Substitutions in a minibinder against a pyruvate/ketoisovalerate oxidoreductase domain

The target is a pyruvate/ketoisovalerate oxidoreductase catalytic domain-containing protein from unclassified candidate division NC10.

Target sequence: MNADERKYPKGNTSWPTRTLNVLLAGIGGQGVLTASQLLAEAAVQGGHDVKKSEVHGMAQRGGVVTSHVRIGRKVYSPIISSGEVDLLVAFEEAEALRWRPEVRAGGTLIVNCLRVLPPVVNLGLFKYPDDPLESLRGFTGSFLPVEASAMAIEAGSPRLAGTILMGAAAAVLPLSVEHWEAAIGTRFTTREIVDQNLKAFHRGREYALSLGLAPANLLHNR

Starting binder sequence: MSKKEIIKKLRRRVFDTLFQLFIRIDELIEYNKKSGDDEDGKKYKKIQKILYKALIILRKLEK

The predicted pose of the binder on its target:
């Protein structure tokens, strides 16, 4: 009944007075670093201070990748304190489970529904978790599983999964869509690739909005 | 677990494996570029096109 709820005032959404902490996590090659660069650029386009730090696992660890992105009026350190992550974007299910303890109570989990088994499983020395998404159901904040890999195939390329995940993240982050679109235009090299990523971004964002995610989920659950 | 549920789980495993394989071939292509020898890059891209078609077929089976 309230028609104004469908409308987001342009330029009226204010950033909270505190730093927002975003952790992106996955495995090498999944586009974690590209996605974190996209987020950082979108925040810069919005006039925010941003600090970013990447951690790459050693070769013997199977290529675990994390990126810390902190966004605010003034950010003094790129590293997020343990348990202070506001939003985890996980590119793989077991990585979501690994990094969940870093997410504050009331935070948000956005998780790509993708299971990548490590190479050292043949001898039974290590076991992949039975059902990481089910294990995450106990999380008390917001939890959004996203079929971003499947959506990427439908959108024209497996390489689009990271942008789809960032579209879902955009539903909860207080950054305007125009700044995300500008970041996409800056980060990708050809018109065709830019157009693919714009569509992928909006599909991910529309999906998250359709399931009720909004900036209030991140800002109010603190 | 029903036969239908088992088939769904097996199809998901195949999809996830092929998806990640596509991504790992990107690493192979990147290494070839850095090595200055790009002759095999066209063959790797052909393999990726085949994988992509297979991923589309698997996606349609989930409908």
């Amino acid at each position: 009944m309230n028609a104004d709820e469908r409308k987001y005032p342009k330029g009226n959404t204010s950033w909270p007075t505190r730093t927002l902490n975003v952790l992106l996590a996955g495995i090498g090659g999944q586009g974690v670093l590209t996605a974190s660069q996209l987020l950082a650029e979108a925040a810069v386009q919005g006039g925010h201070d941003v600090k970013k730090s990447e951690v790459h696992g050693m070769a013997q660890r199977g290529g675990v990748v994390t990126s810390h992105v902190r966004i605010g009026r003034k950010v003094y350190s790129p590293i997020i304190s343990s348990g202070e992550v506001d939003l985890l974007v996980a590119f793989e299910e077991a990585e979501a489970l690994r990094w969940r303890p870093e997410v504050r109570a009331g935070g948000t989990l956005i998780v790509n529904c993708l299971r990548v088994l490590p190479p050292v499983v043949n001898l039974g020395l290590f076991k992949y978790p039975d059902d990481p998404l089910e294990s995450l159901r106990g999380f008390t904040g917001s939890f959004l599983p996203v079929e971003a890999s499947a959506m990427a195939i439908e959108a024209g390329s497996p390489r689009l999964a990271g942008t789809i995940l960032m579209g879902a993240a955009a539903a909860v982050l207080p950054l305007s869509v125009e700044h995300w679109e500008a970041a996409i235009g800056t980060r990708f090299t050809t018109r065709e690739i830019v157009d693919q990523n714009l569509k992928a971004f909006h599909r991910g964002r529309e999906y998250a909005l359709s399931l009720g995610l909004a900036p209030a989920n991140l800002l109010h659950n603190r | 677990m029903s036969k239908k549920e088992i088939i769904k789980k097996l199809r998901r495993r195949v999809f996830d494996t092929l998806f990640q394989l596509f991504i790992r071939i990107d690493e192979l292509i990147e290494y070839n570029k850095k090595s200055g020898d790009d002759e095999d890059g066209k063959k790797y891209k052909k393999i990726q096109k085949i994988l992509y078609k297979a991923l589309i077929i698997l996606r349609k089976l989930e409908k």

However plausible they look, all structures and binding effects here are predicted, not measured.

Round 1. Y44A/I56K, in the binder's second helix, is computed to be neutral. Position 44 has no steady target contact as tyrosine or alanine, and position 56 only grazes target I153 as isoleucine or lysine. Little changes at the interface, and the starting design remains the running best.

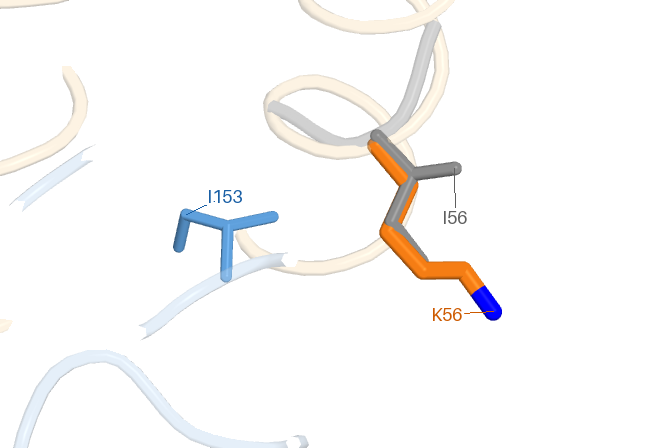
I56K beside target I153, with the old side chain in gray, the new one in orange and target residues in blue. The close-ups each come from a single predicted structure, whose polar contacts are dashed; the text goes by what most predictions agree on, which may be fewer bonds.

Round 2. Y52T/L58V makes no appreciable computed difference. Binder Y52 lies against target I153, G156 and P158 and hydrogen bonds to the backbone of the first two, whereas the short threonine only brushes G156 and P158. Position 58 has no steady contact either way. Elsewhere, binder D16 settles against target R115, binder Q20 hydrogen bonds to the target L117 backbone, and binder I56 meets target I153. These gains may offset the lost ring. The pair is not kept.

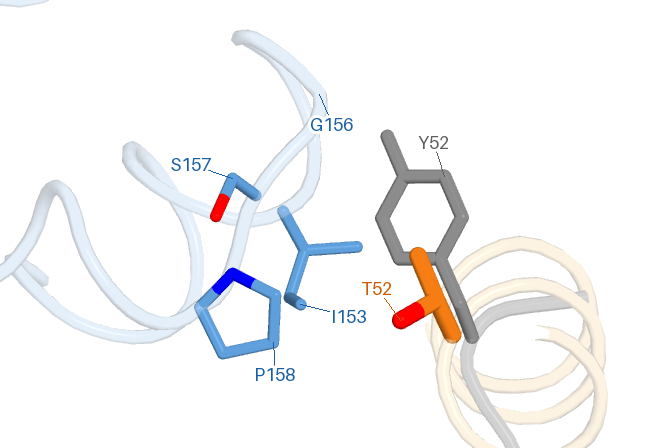
Y52T with target I153, G156, S157 and P158.

Round 3. F19L, in the first helix, is computed to be unfavorable. The phenylalanine spans target L114, S149, I153 and P158, while leucine reaches only L114 and P158. Binder F15 also loses target S149, although binder Q20 gains a hydrogen bond to the target L117 backbone. Leucine is probably too small to cover this largely nonpolar patch, and F19 stays.

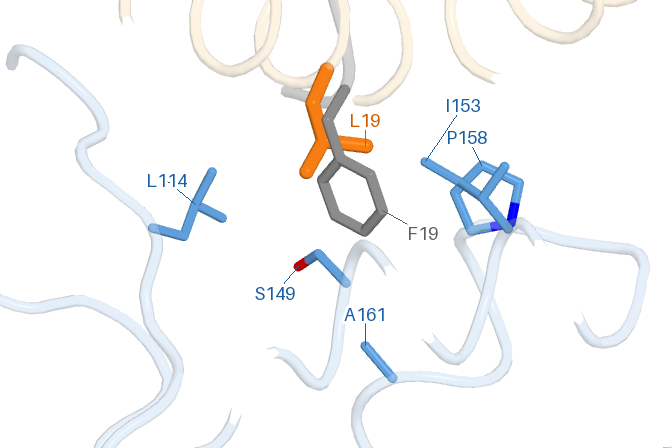
F19L among target L114, S149, I153, P158 and A161.

Round 4. At the same position, F19Y comes out neutral in the prediction. Tyrosine preserves all four contacts of the phenylalanine and adds a hydrogen bond to the target P158 backbone. Full coverage by the ring seems to matter most, and the new bond may only repay the cost of taking a hydroxyl out of water. The running best is unchanged.

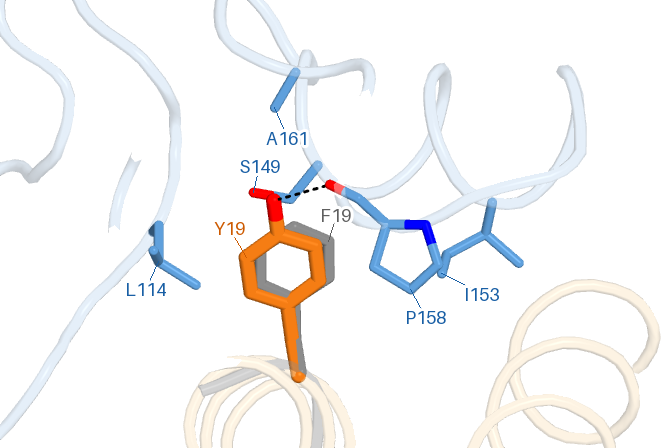
F19Y among target L114, S149, I153, P158 and A161.

Round 5. The pair E27D/L55T is computed to be unfavorable. In the first helix, binder E27 skims target G28 and G29, and the shorter aspartate skims only G29. In the second, threonine still contacts target I153 but offers less nonpolar surface than leucine. Binder I56 gains contact with I153, while binder R13 comes close to the like charge of target R115. Poorer burial, repulsion or the lower helix propensity of both new residues could be responsible. Neither substitution is kept.

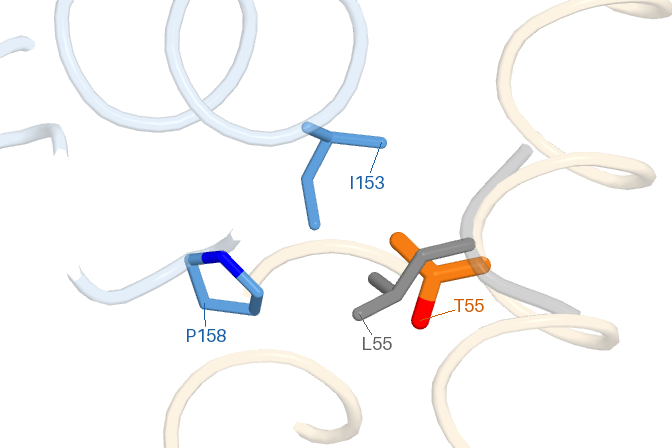
L55T with target I153 and P158.

Round 6. D16Y/Q20Y, in the first helix, is computed to be unfavorable. Binder D16 rests on target L114 and hydrogen bonds to the R115 backbone; tyrosine touches both residues but loses the bond. Binder Y20 keeps the glutamine's contact with target V116 and adds target I27 and a hydrogen bond to the target G28 backbone. Binder E27 also meets target G29. The added contacts may not make up for the aspartate's bond, though the two substitutions cannot be separated. Both are dropped.

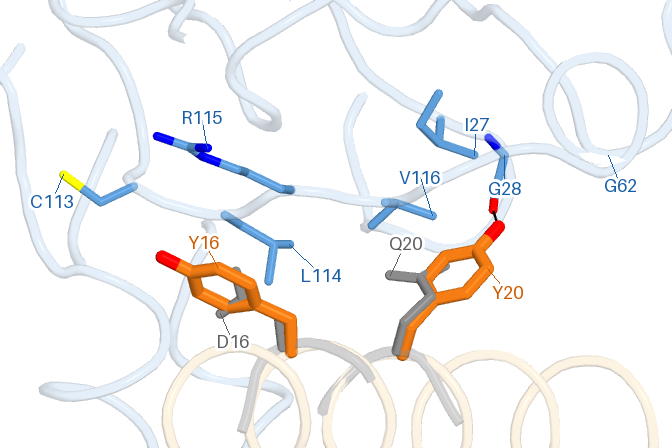
D16Y/Q20Y with target I27, G28, G62, C113, L114, R115 and V116.

Round 7. R12K/I56K is computed to be favorable and becomes the running best. In the first helix, binder R12 forms a salt bridge with target E147, which lysine exchanges for a hydrogen bond to the target C113 backbone. Position 56 still only grazes target I153, and binder E27 gains contact with target G29. Since I56K belongs to the neutral pair in round 1, R12K is the likelier contributor, though it is not tested alone. Lysine's compact amino group may suit a backbone carbonyl in this loop.

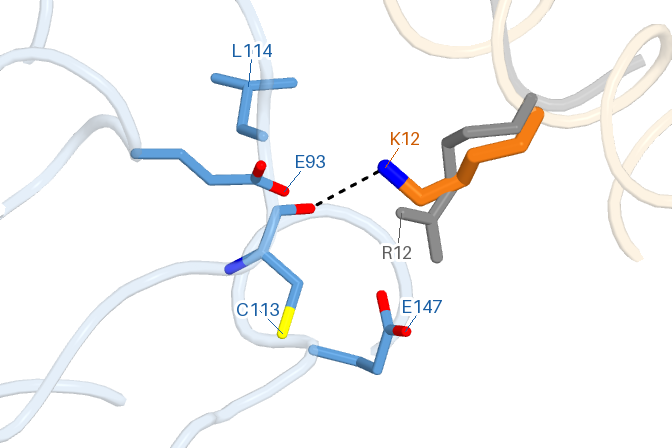
R12K with target E93, C113, L114 and E147.

Round 8. For Q48A, in the second helix, the effect is computed to be favorable. The glutamine hydrogen bonds to target R159, while alanine has no steady target contact. Binder K56 now lies against target I153. The contacts do not clearly explain the gain. Alanine favors helices, and the lost bond may be worth little when binder D26 already pairs with R159. The substitution joins the running best.

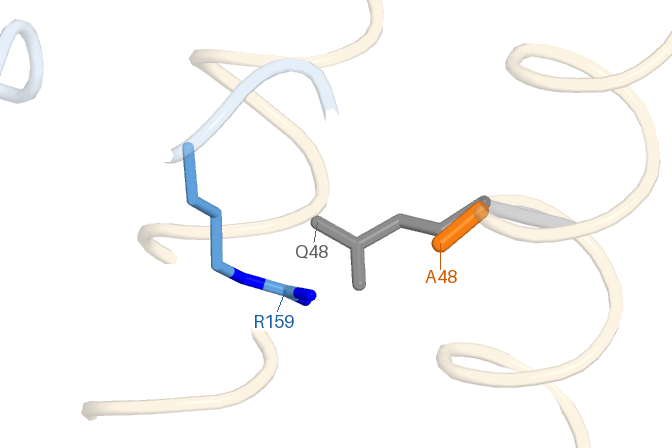
Q48A near target R159.

Round 9. K45E leaves the computed outcome about level. This second-helix lysine has no steady target contact, and glutamate forms a salt bridge with target R159. The charges match, but a further partner for this arginine appears to add little, perhaps because water competes for both groups. K45 is retained.

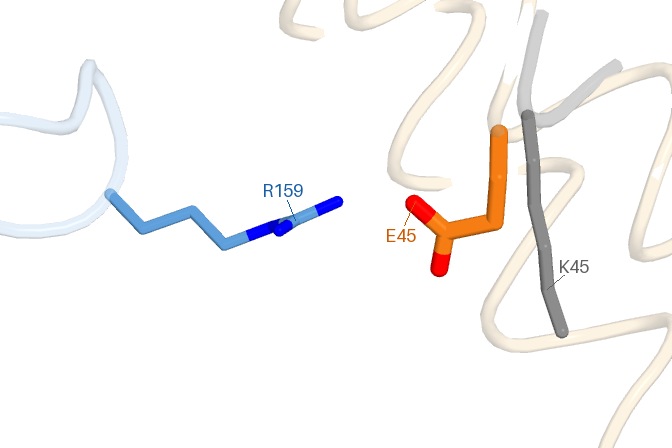
K45E near target R159.

Round 10. K12N is computed to be unfavorable. Binder K12 loses its hydrogen bond to the target C113 backbone, and asparagine finds no steady replacement. Arginine and lysine each reach a partner from here, so the position probably needs length, positive charge or both. The lysine stays.

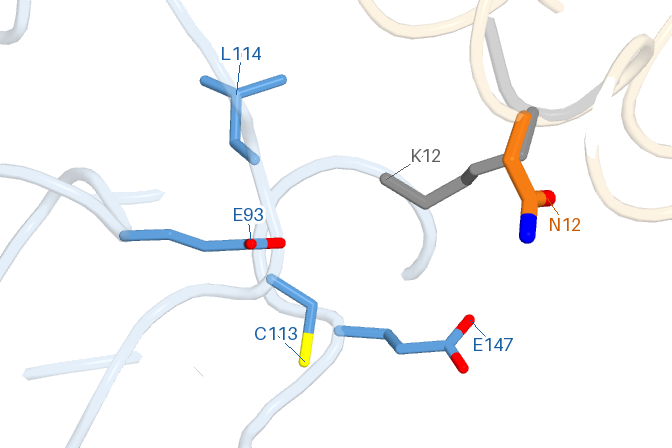
K12N with target E93, C113, L114 and E147.

Round 11. With Y52F/K63R, the prediction is essentially unchanged. Without the hydroxyl, binder residue 52 loses its hydrogen bonds to the target I153 and G156 backbone, but the ring still covers those residues and P158, and adds S157. At the binder's C-terminus, arginine loses the lysine's faint contact with target E154. As in round 2, the tyrosine's hydrogen bonds look dispensable. The pair is set aside.

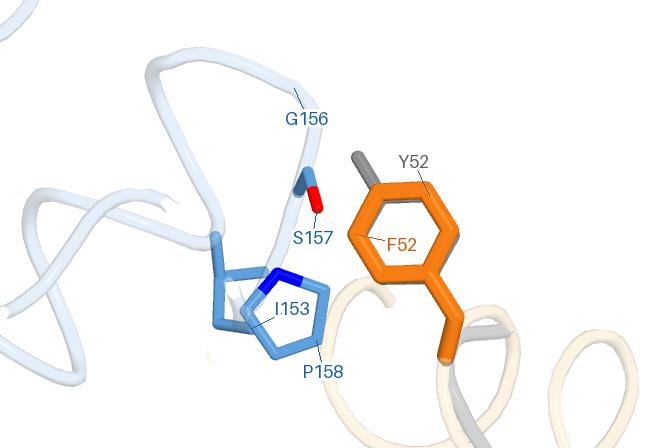
Y52F with target I153, G156, S157 and P158.

Round 12. I29L, in the first helix, is computed to be neutral. The isoleucine has no steady target contact, and leucine only just reaches target R159. Exchanging similar nonpolar side chains at the margin apparently matters little, and the running best stands.

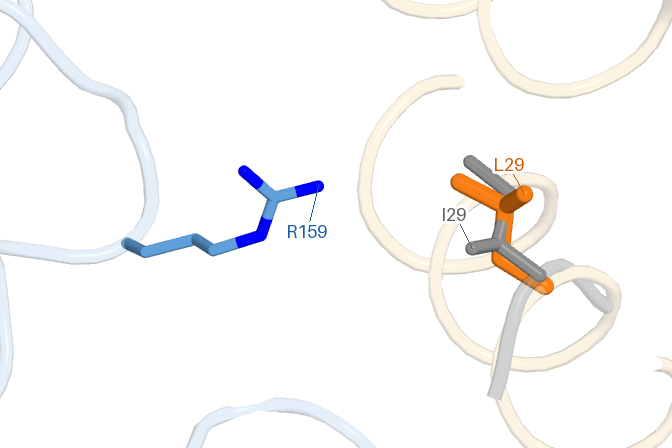
I29L near target R159.

Round 13. F19H/I23Y is computed to be strongly unfavorable. Histidine holds target L114, S149 and I153 but loses P158. One turn along the binder helix, tyrosine keeps the isoleucine's contacts with target G29 and Q30 and adds L114. A smaller, more polar ring at 19 probably covers the nonpolar patch poorly, in keeping with rounds 3 and 4, and the bulky Y23 may crowd the target's glycine-rich loop. Their shares of the loss are unknown, and neither is kept.

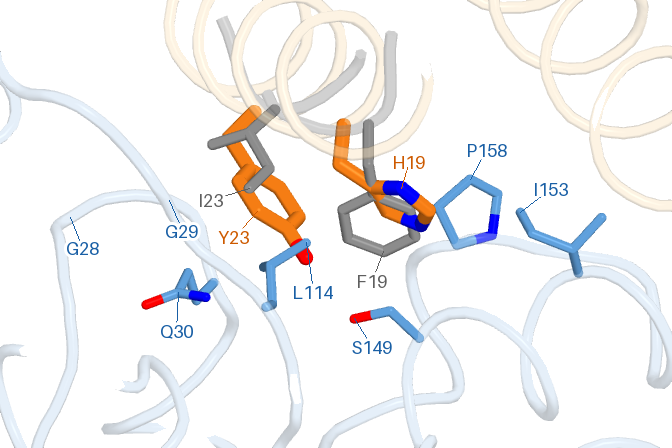
F19H/I23Y with target G28, G29, Q30, L114, S149, I153 and P158.

Round 14. S35E has a neutral computed effect. This position in the binder's first helix makes no steady target contact as either residue, so the new charge has no evident partner there. The serine remains.

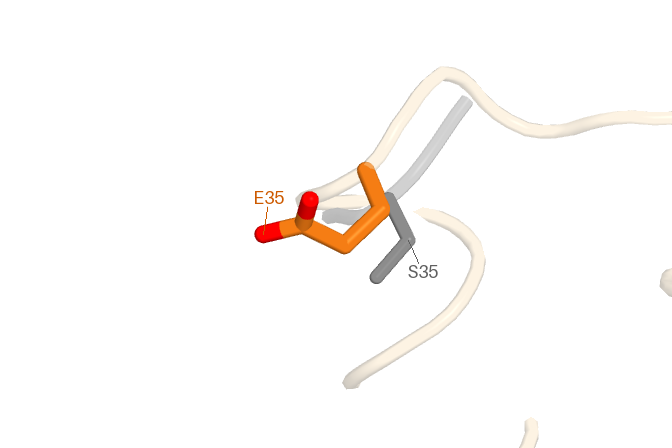
S35E, with no target residue close enough to draw.

Round 15. K42E is also computed to be neutral. Neither side chain at this second-helix position steadily contacts the target, which probably explains why reversing the charge does so little. It is not carried forward.

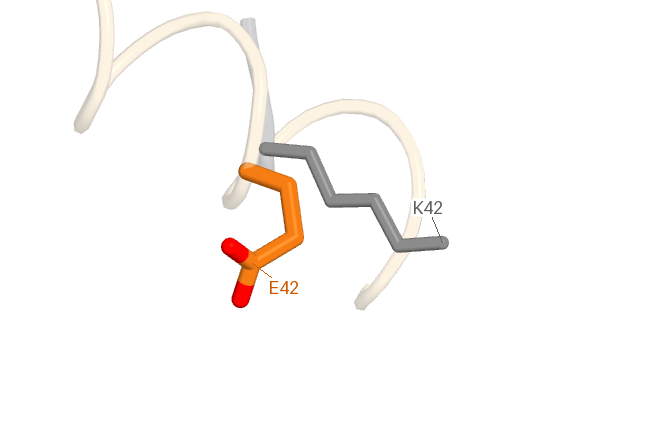
K42E, with no target residue near enough to show.

The best design overall is that of round 8, carrying R12K/Q48A/I56K. It is computed to be far more favorable than the start, and its interface is predicted with confidence.

Final binder sequence: MSKKEIIKKLRKRVFDTLFQLFIRIDELIEYNKKSGDDEDGKKYKKIAKILYKALKILRKLEK

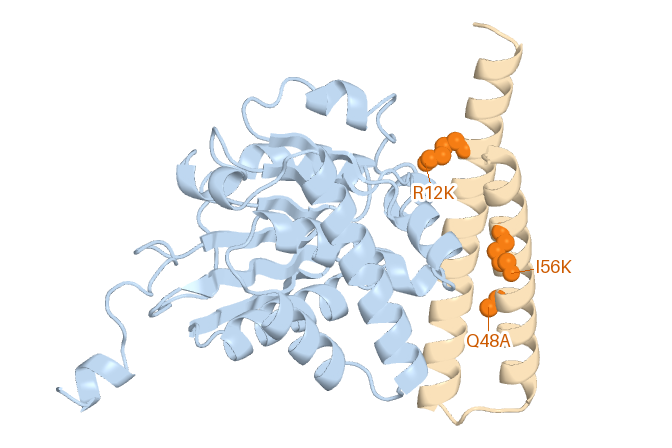
The final complex, with the target in pale blue, the binder in pale orange and side chains that differ from the start as orange spheres.

The predictions favor a binder that covers target L114, S149, I153 and P158 with a large aromatic side chain at position 19, either phenylalanine or tyrosine. Binder F15, F22, I23, Y52 and L55 extend this nonpolar face, although 52 tolerates other residues in the pairs tried. Around it, the favored design has lysine at 12 reaching the target C113 backbone, aspartate at 16 bonding to the target R115 backbone, and a small alanine at 48. Binder D26 and R59 form salt bridges with target R159 and E154, but like F15 and F22 they are never varied.

The predictions argue against leucine at 19 and asparagine at 12, and against the pairs D16Y/Q20Y, E27D/L55T and especially F19H/I23Y. They show no gain from extra polar partners for target R159, or from charge changes at binder positions away from the interface.